Student: The target is a bacterial four helix bundle protein, and the site is a helical surface mixing hydrophobic and charged side chains.

Its sequence is: MIKSVFDLEVFNLAYSFAMEIFQATRNFPKEERYSLTDQIVRASRSVAANIAEGRGKRIYENEFKKHLIYGMGSLEESKVWLLFAKDCGYLEIQTYQTLSAKSDLLGSKIYKLYENWKTF

The starting minibinder, 76 residues long, is: MKVEELKELFRNMSAKELREKYAKFLNAEVFKYMYKAGKYSIEELLRLAQETDDPAKKAAYELQAYVKVRKEKAAE

Predicted structure:
């Protein structure tokens, strides 16, 4: 019997990514509260949410993969907003590089899950 | 415009300029196409962008190239 989503490495990585972004946005100007901050927080959280939703439907290959594609799209969106945050001066270059690298690792793991659906 | 010129343009394009130029393409459909385009090199993305007639796919190739160009620049 498959255990909770919290036993899934890719979910935990997505969750960690979203939390790091959340913490980084605490220093964003209040002017971004309903624009860039909202956009990046929603996008990054959506990655984890889609992995969890896909896991819940994993018996059905097409449903599982559909949610992973949604999650991967949200990850690409997060990368765009990360660049905006860096270019606006809200993120130091080292923080941007760390989050960017984490997003690449996360994307690789979601893709592997997408390709290797057979069992988990 | 040549691939090298486009690459240099993206290298110097600010977040404000990108937001203005691609405003209607910062949506779920385009981000999904961006994911599928992630396997391509910057040069391949720019060539594909020039070859496609689908505005959403064209935007996705260009945005993915922009992200990669700026990521390379940030690593310098």
């Amino acid at each position: 019997m498959i255990k909770s989503v919290f036993d899934l490495e890719v979910f935990n990585l997505a969750y960690s990514f979203a939390m790091e972004i959340f913490q980084a946005t605490r220093n964003f100007p209040k002017e971004e509260r309903y624009s860039l901050t909202d956009q990046i927080v929603r996008a990054s959280r959506s990655v984890a949410a889609n992995i969890a939703e896909g896991r819940g439907k994993r018996i059905y290959e097409n449903e599982f993969k559909k949610h992973l594609i949604y999650g991967m799209g949200s990850l690409e969106e997060s990368k765009v907003w990360l660049l905006f945050a860096k270019d606006c001066g809200y993120l130091e270059i080292q923080t941007y590089q760390t989050l960017s690298a984490k997003s690449d690792l996360l994307g690789s793991k979601i893709y592997k899950l997408y390709e290797n659906w057979k069992t988990f | 415009m040549k691939v090298e010129e486009l690459k240099e343009l993206f290298r110097n394009m600010s977040a404000k300029e990108l937001r203005e130029k691609y405003a209607k393409f910062l949506n779920a459909e385009v981000f999904k196409y961006m994911y599928k385009a992630g396997k391509y090199s910057i040069e391949e993305l720019l060539r594909l962008a020039q070859e496609t007639d689908d505005p959403a796919k064209k935007a996705a190739y260009e945005l993915q190239a922009y992200v990669k160009v700026r990521k390379e620049k940030a690593a310098e």

How are substitutions judged?

Tutor: Structures and binding outcomes alike are computed predictions, not lab measurements. Each step alters the incumbent, the best binder so far, and is compared with it.

Student: Will S14P with K71R let the binder engage the target more strongly?

Tutor: Yes, more strongly in the prediction, and both are kept. R71 retains lysine's salt bridge to target D104 and adds a hydrogen bond to the backbone of target S100, despite nearing the target's positive K79. P14, in a loop, grazes target D87, and binder A15 gains a backbone hydrogen bond there. Either substitution could be responsible.

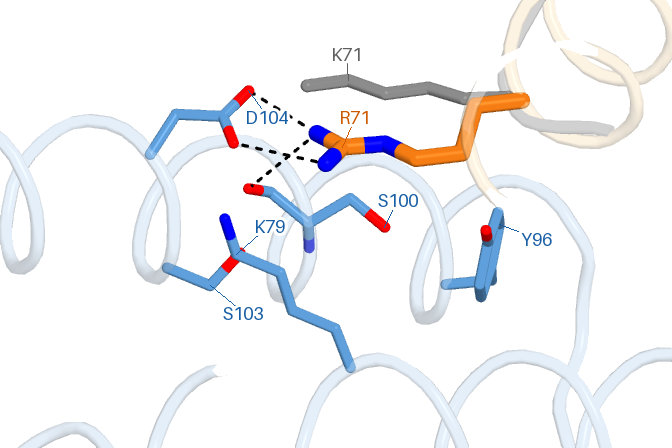
K71R near target S100 and D104, with the old side chain gray, the new one orange and target residues blue. In every panel, a dashed line is a polar contact in that particular model; a bond that most other predictions lack is treated as absent in the text.

Student: Tell me plainly whether L26F helps or harms binding.

Tutor: Neither, really, as modelled, so the incumbent stays. The loop leucine rests against target W81, and phenylalanine reaches target F84 too, but the extra contact brings no clear benefit.

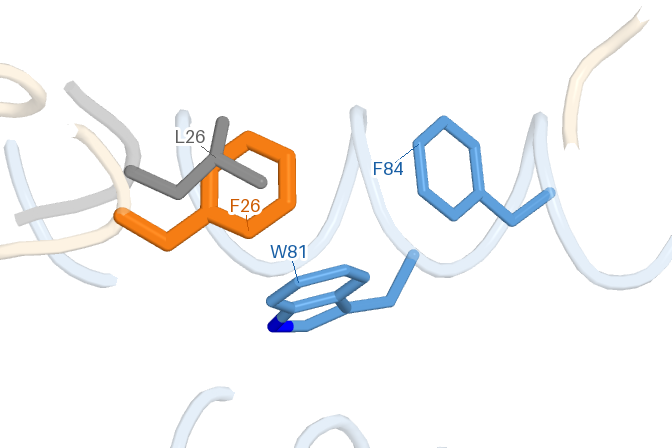
L26F beside target W81 and F84.

Student: Does P14D with A74Q weaken the interaction?

Tutor: Yes, it is predicted to, and both are dropped. The variant cannot be placed reliably, so its contacts are unknown. Aspartate might be unwelcome near target D87, or glutamine too bulky where A74 meets target K86 and Q97.

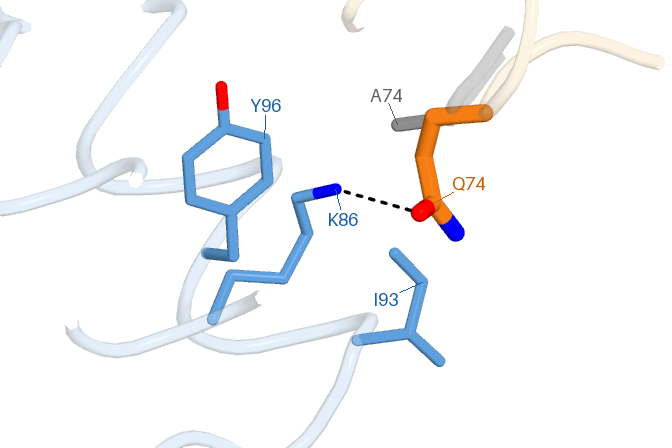
A74Q with target K86, I93 and Y96.

Student: Is A15D with Q64E likely to strengthen binding?

Tutor: No, predicted binding is far weaker, with no dependable bound structure. In the incumbent, A15 lies against target F84 and D87, and Q64 hydrogen-bonds to target E76. Both substitutions put an acid near an acid, so repulsion at one or both is plausible.

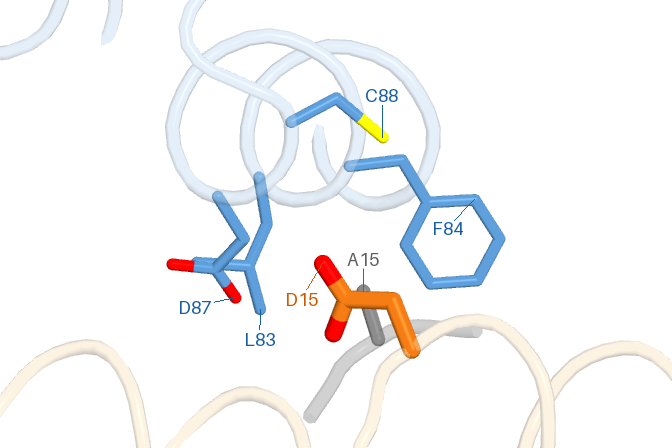
A15D among target L83, F84, D87 and C88.

Student: Could you tell me whether G38S improves affinity?

Tutor: Yes, predicted affinity improves, and S38 joins the incumbent. This glycine in the binder's third helix has no lasting target contact, while serine just brushes target E76. So light a touch explains little; serine may also steady the helix, being less flexible.

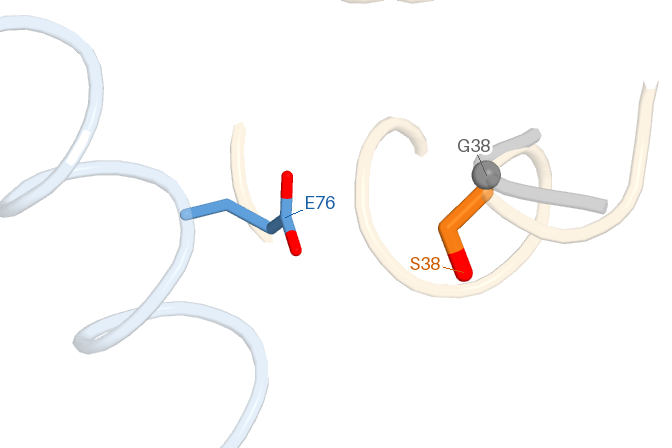
G38S near target E76.

Student: Is R70W with A75P expected to enhance or reduce affinity?

Tutor: It is expected to reduce it sharply, and the binder's placement becomes uncertain. R70 leans on target L83 and forms a salt bridge with target D87, which tryptophan cannot do. A75 only skims target Q97, but proline could distort the binder's fifth helix.

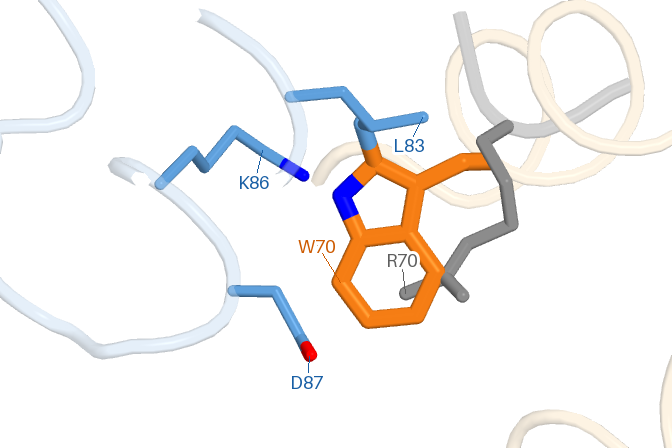
R70W with target L83, K86 and D87.

Student: Will K32R with A74G make the binder engage more strongly?

Tutor: No, about as strongly in the prediction, so neither is kept. R32 preserves lysine's contact with target I69 and adds target Y70. G74 loses alanine's packing against target K86 and its backbone hydrogen bond to target Q97. Gain and loss may cancel, or both may be minor.

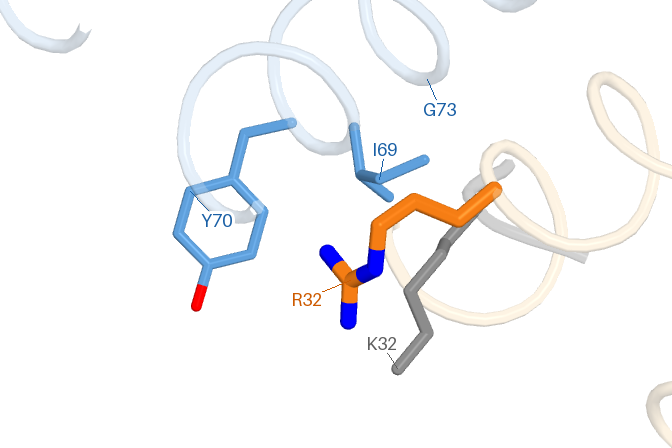
K32R beside target I69, Y70 and G73.

Student: Do Y35F and K36F together help or harm binding?

Tutor: They help predicted binding greatly, and both enter the incumbent. In the third helix, Y35 touches target M72, whereas F35 also reaches target E76, G107 and Y111. K36 has no stable partner, but F36 settles against target M72, Y111 and Y114. Shedding a hydroxyl and a charge probably suits this largely hydrophobic patch, though the two contributions cannot be separated.

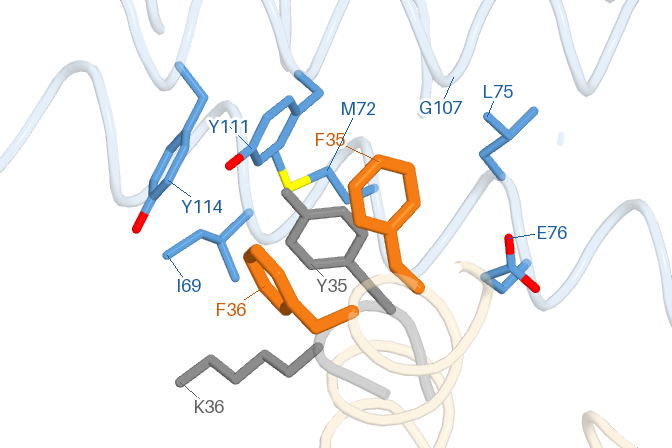
Y35F and K36F with target M72, E76, G107, Y111 and Y114.

Student: Does P14E with F31A weaken the interaction?

Tutor: Yes, the modelled interaction is far weaker. Binder F31 spans target G73, E76 and E77, while alanine reaches only G73. A helical glycine leaves room that a ring can fill, so alanine may leave a gap. However, E14 also loses proline's light touch on target D87, and binder A15 loses its hydrogen bond there, so the blame may be shared.

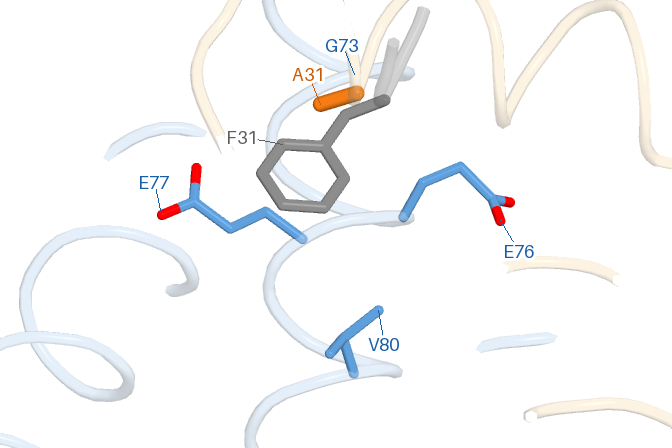
F31A facing target G73, E76, E77 and V80.

Student: Is R19L with K32I likely to strengthen binding?

Tutor: Yes, the prediction is stronger binding, and both carry forward. In the second helix, L19 gives up arginine's hydrogen bond to target Q39, keeps target F84 and adds target W81. I32 contacts target I69, as lysine does. Both replace a charge with a hydrocarbon beside hydrophobic partners, which plausibly explains the gain.

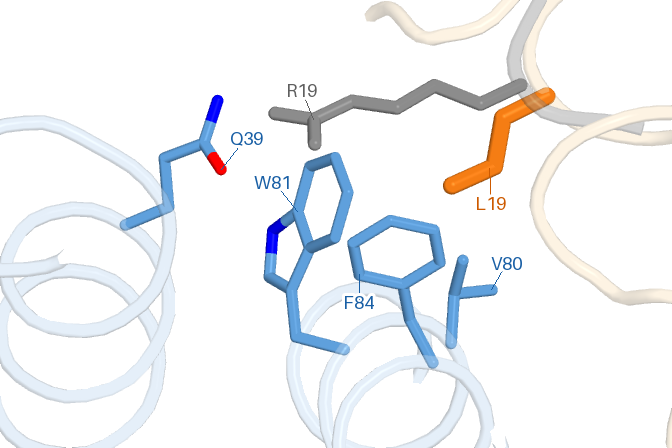
R19L with target Q39, W81 and F84.

Student: Does A28R with E43D improve affinity?

Tutor: No, computed affinity is steady, and the incumbent stands. R28 reaches target Y70 where alanine has no regular contact, without evident reward. Binder position 43, in the fourth helix, has no consistent target partner with either acid.

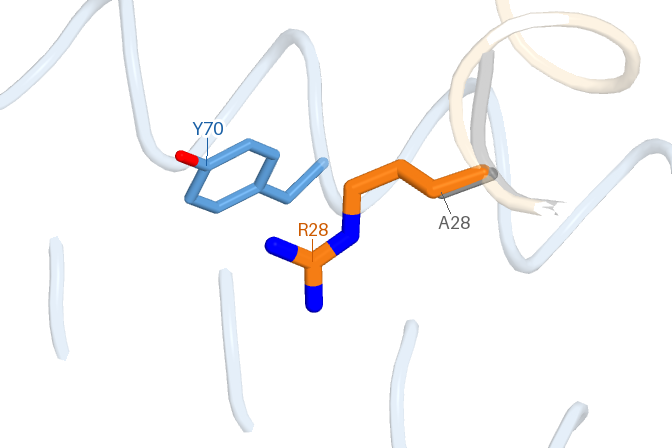
A28R beside target Y70.

Student: Should P14K with A15E be affinity-enhancing or affinity-reducing?

Tutor: It is expected to be neither, and is not adopted. K14 grazes target D87 much as proline does. E15 still touches target F84, but trades alanine's backbone hydrogen bond to D87 for an approach between like charges. An acid is thus tolerated here, at least beside K14, which casts some suspicion on Q64E in its earlier pairing with A15D.

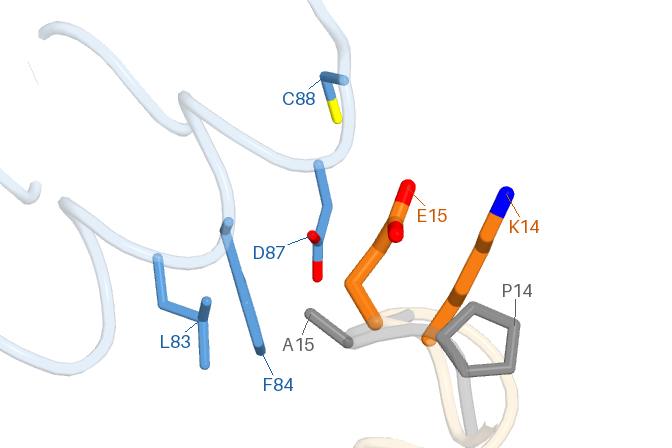
A15E and P14K near target F84 and D87.

Student: Will P14L with F35P let the binder engage more strongly?

Tutor: No, far less strongly, as modelled. P35 keeps target M72 and E76 but loses the ring's contacts with target G107 and Y111, and binder F36 parts from M72. Proline probably strains the third helix as well. L14 sits more fully against target D87 than P14 does, without rescuing the pair.

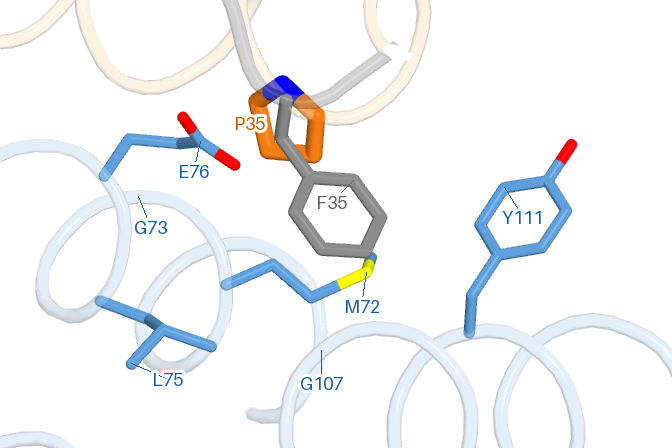
F35P with target M72, E76, G107 and Y111.

Student: Tell me whether I32Y with R70N helps or harms.

Tutor: It harms predicted binding severely. Y32 touches target I69 just as isoleucine does. N70 stays against target L83 but loses the salt bridge to target D87, while binder A74 loses its packing with target K86. The missing bridge is the likelier cause, although this step does not isolate it.

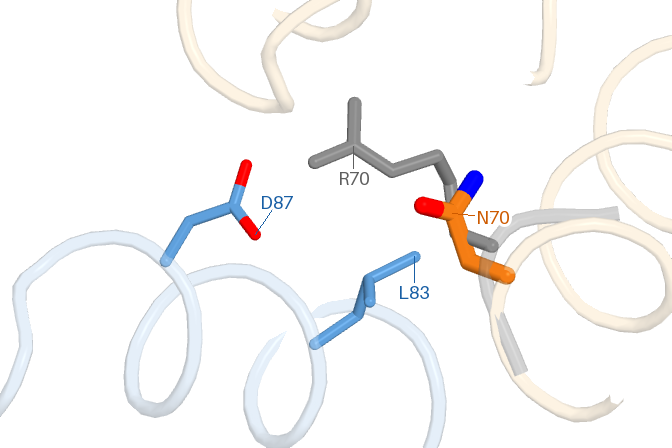
R70N beside target L83 and D87.

Student: Does M34W with F36M weaken the interaction?

Tutor: Yes, greatly in the prediction, which offers no trustworthy arrangement of the complex. Binder M34 lies against target E76, where tryptophan may be too large. Methionine at binder position 36 remains hydrophobic, but may miss the ring's fit against target M72, Y111 and Y114.

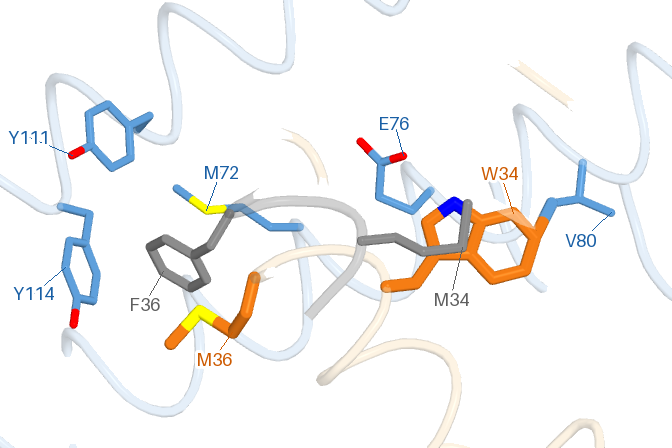
M34W and F36M with target M72, E76, Y111 and Y114.

Student: Is F35S with F36R likely to strengthen binding?

Tutor: No, it is predicted to weaken it, so both phenylalanines stay. S35 holds target M72 and E76 but loses G107 and Y111, and R36 keeps none of the ring's steady contacts. Polar side chains seem poorly suited to covering this patch.

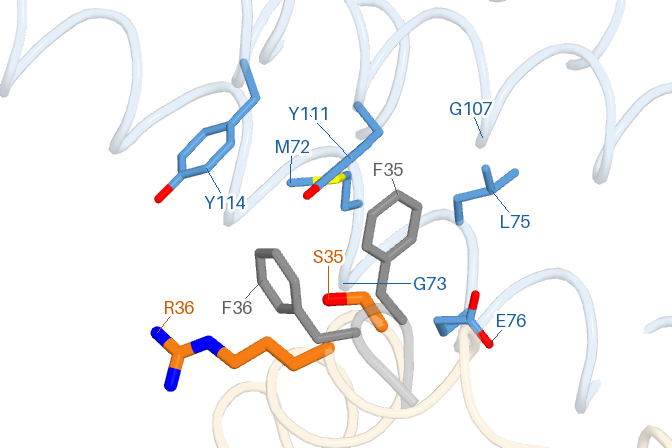
F35S and F36R facing target M72, E76, G107, Y111 and Y114.

Student: Can you tell me whether N27T improves affinity?

Tutor: No, predicted affinity holds steady, and N27 remains. Neither residue makes a lasting target contact from this loop. Binder A74 loses its packing with target K86, with no evident cost.

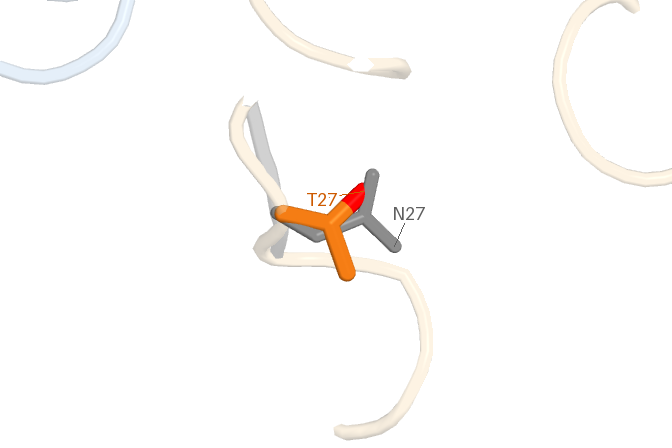
N27T, with no target residue close enough to draw.

Student: Which design is best overall?

Tutor: The incumbent carrying S14P, R19L, K32I, Y35F, K36F, G38S and K71R. It is predicted to bind far better than the start, with a confidently modelled interface.

Its sequence is: MKVEELKELFRNMPAKELLEKYAKFLNAEVFIYMFFASKYSIEELLRLAQETDDPAKKAAYELQAYVKVRREKAAE

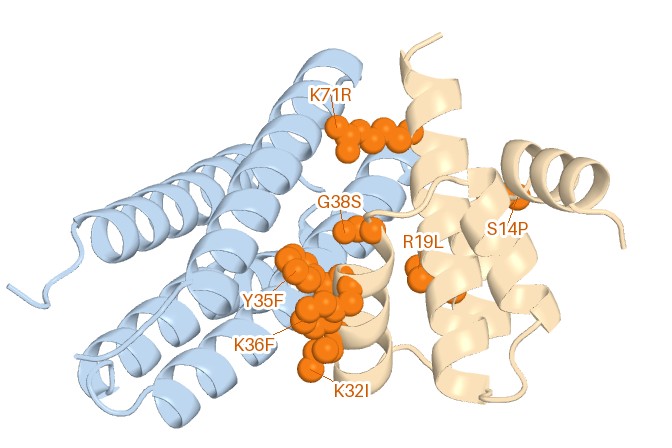
The final complex, with the target pale blue, the binder pale orange and side chains that differ from the start as orange spheres.

Student: What does this target want from a binder?

Tutor: The predictions favor a hydrophobic face on the binder's third helix: aromatic F31 over target G73, aromatic F35 and F36 on the patch formed by target M72, Y111 and Y114, and I32 against target I69. Serine is preferred to glycine at binder position 38. On the second helix, they favor nonpolar L19 against target W81 and F84, though its gain comes paired with I32.

The fifth helix supplies polar partners: neutral Q64 for target E76, and positive R70 and R71 for target D87 and D104 respectively. Extra contacts with target Y70 bring no clear gain. With the caution that the losses all come from paired substitutions, the predictions argue against replacing the three rings with small or polar side chains, removing R70's charge, making position 64 acidic, enlarging M34 or A74, and putting proline in the binder's contacting helices.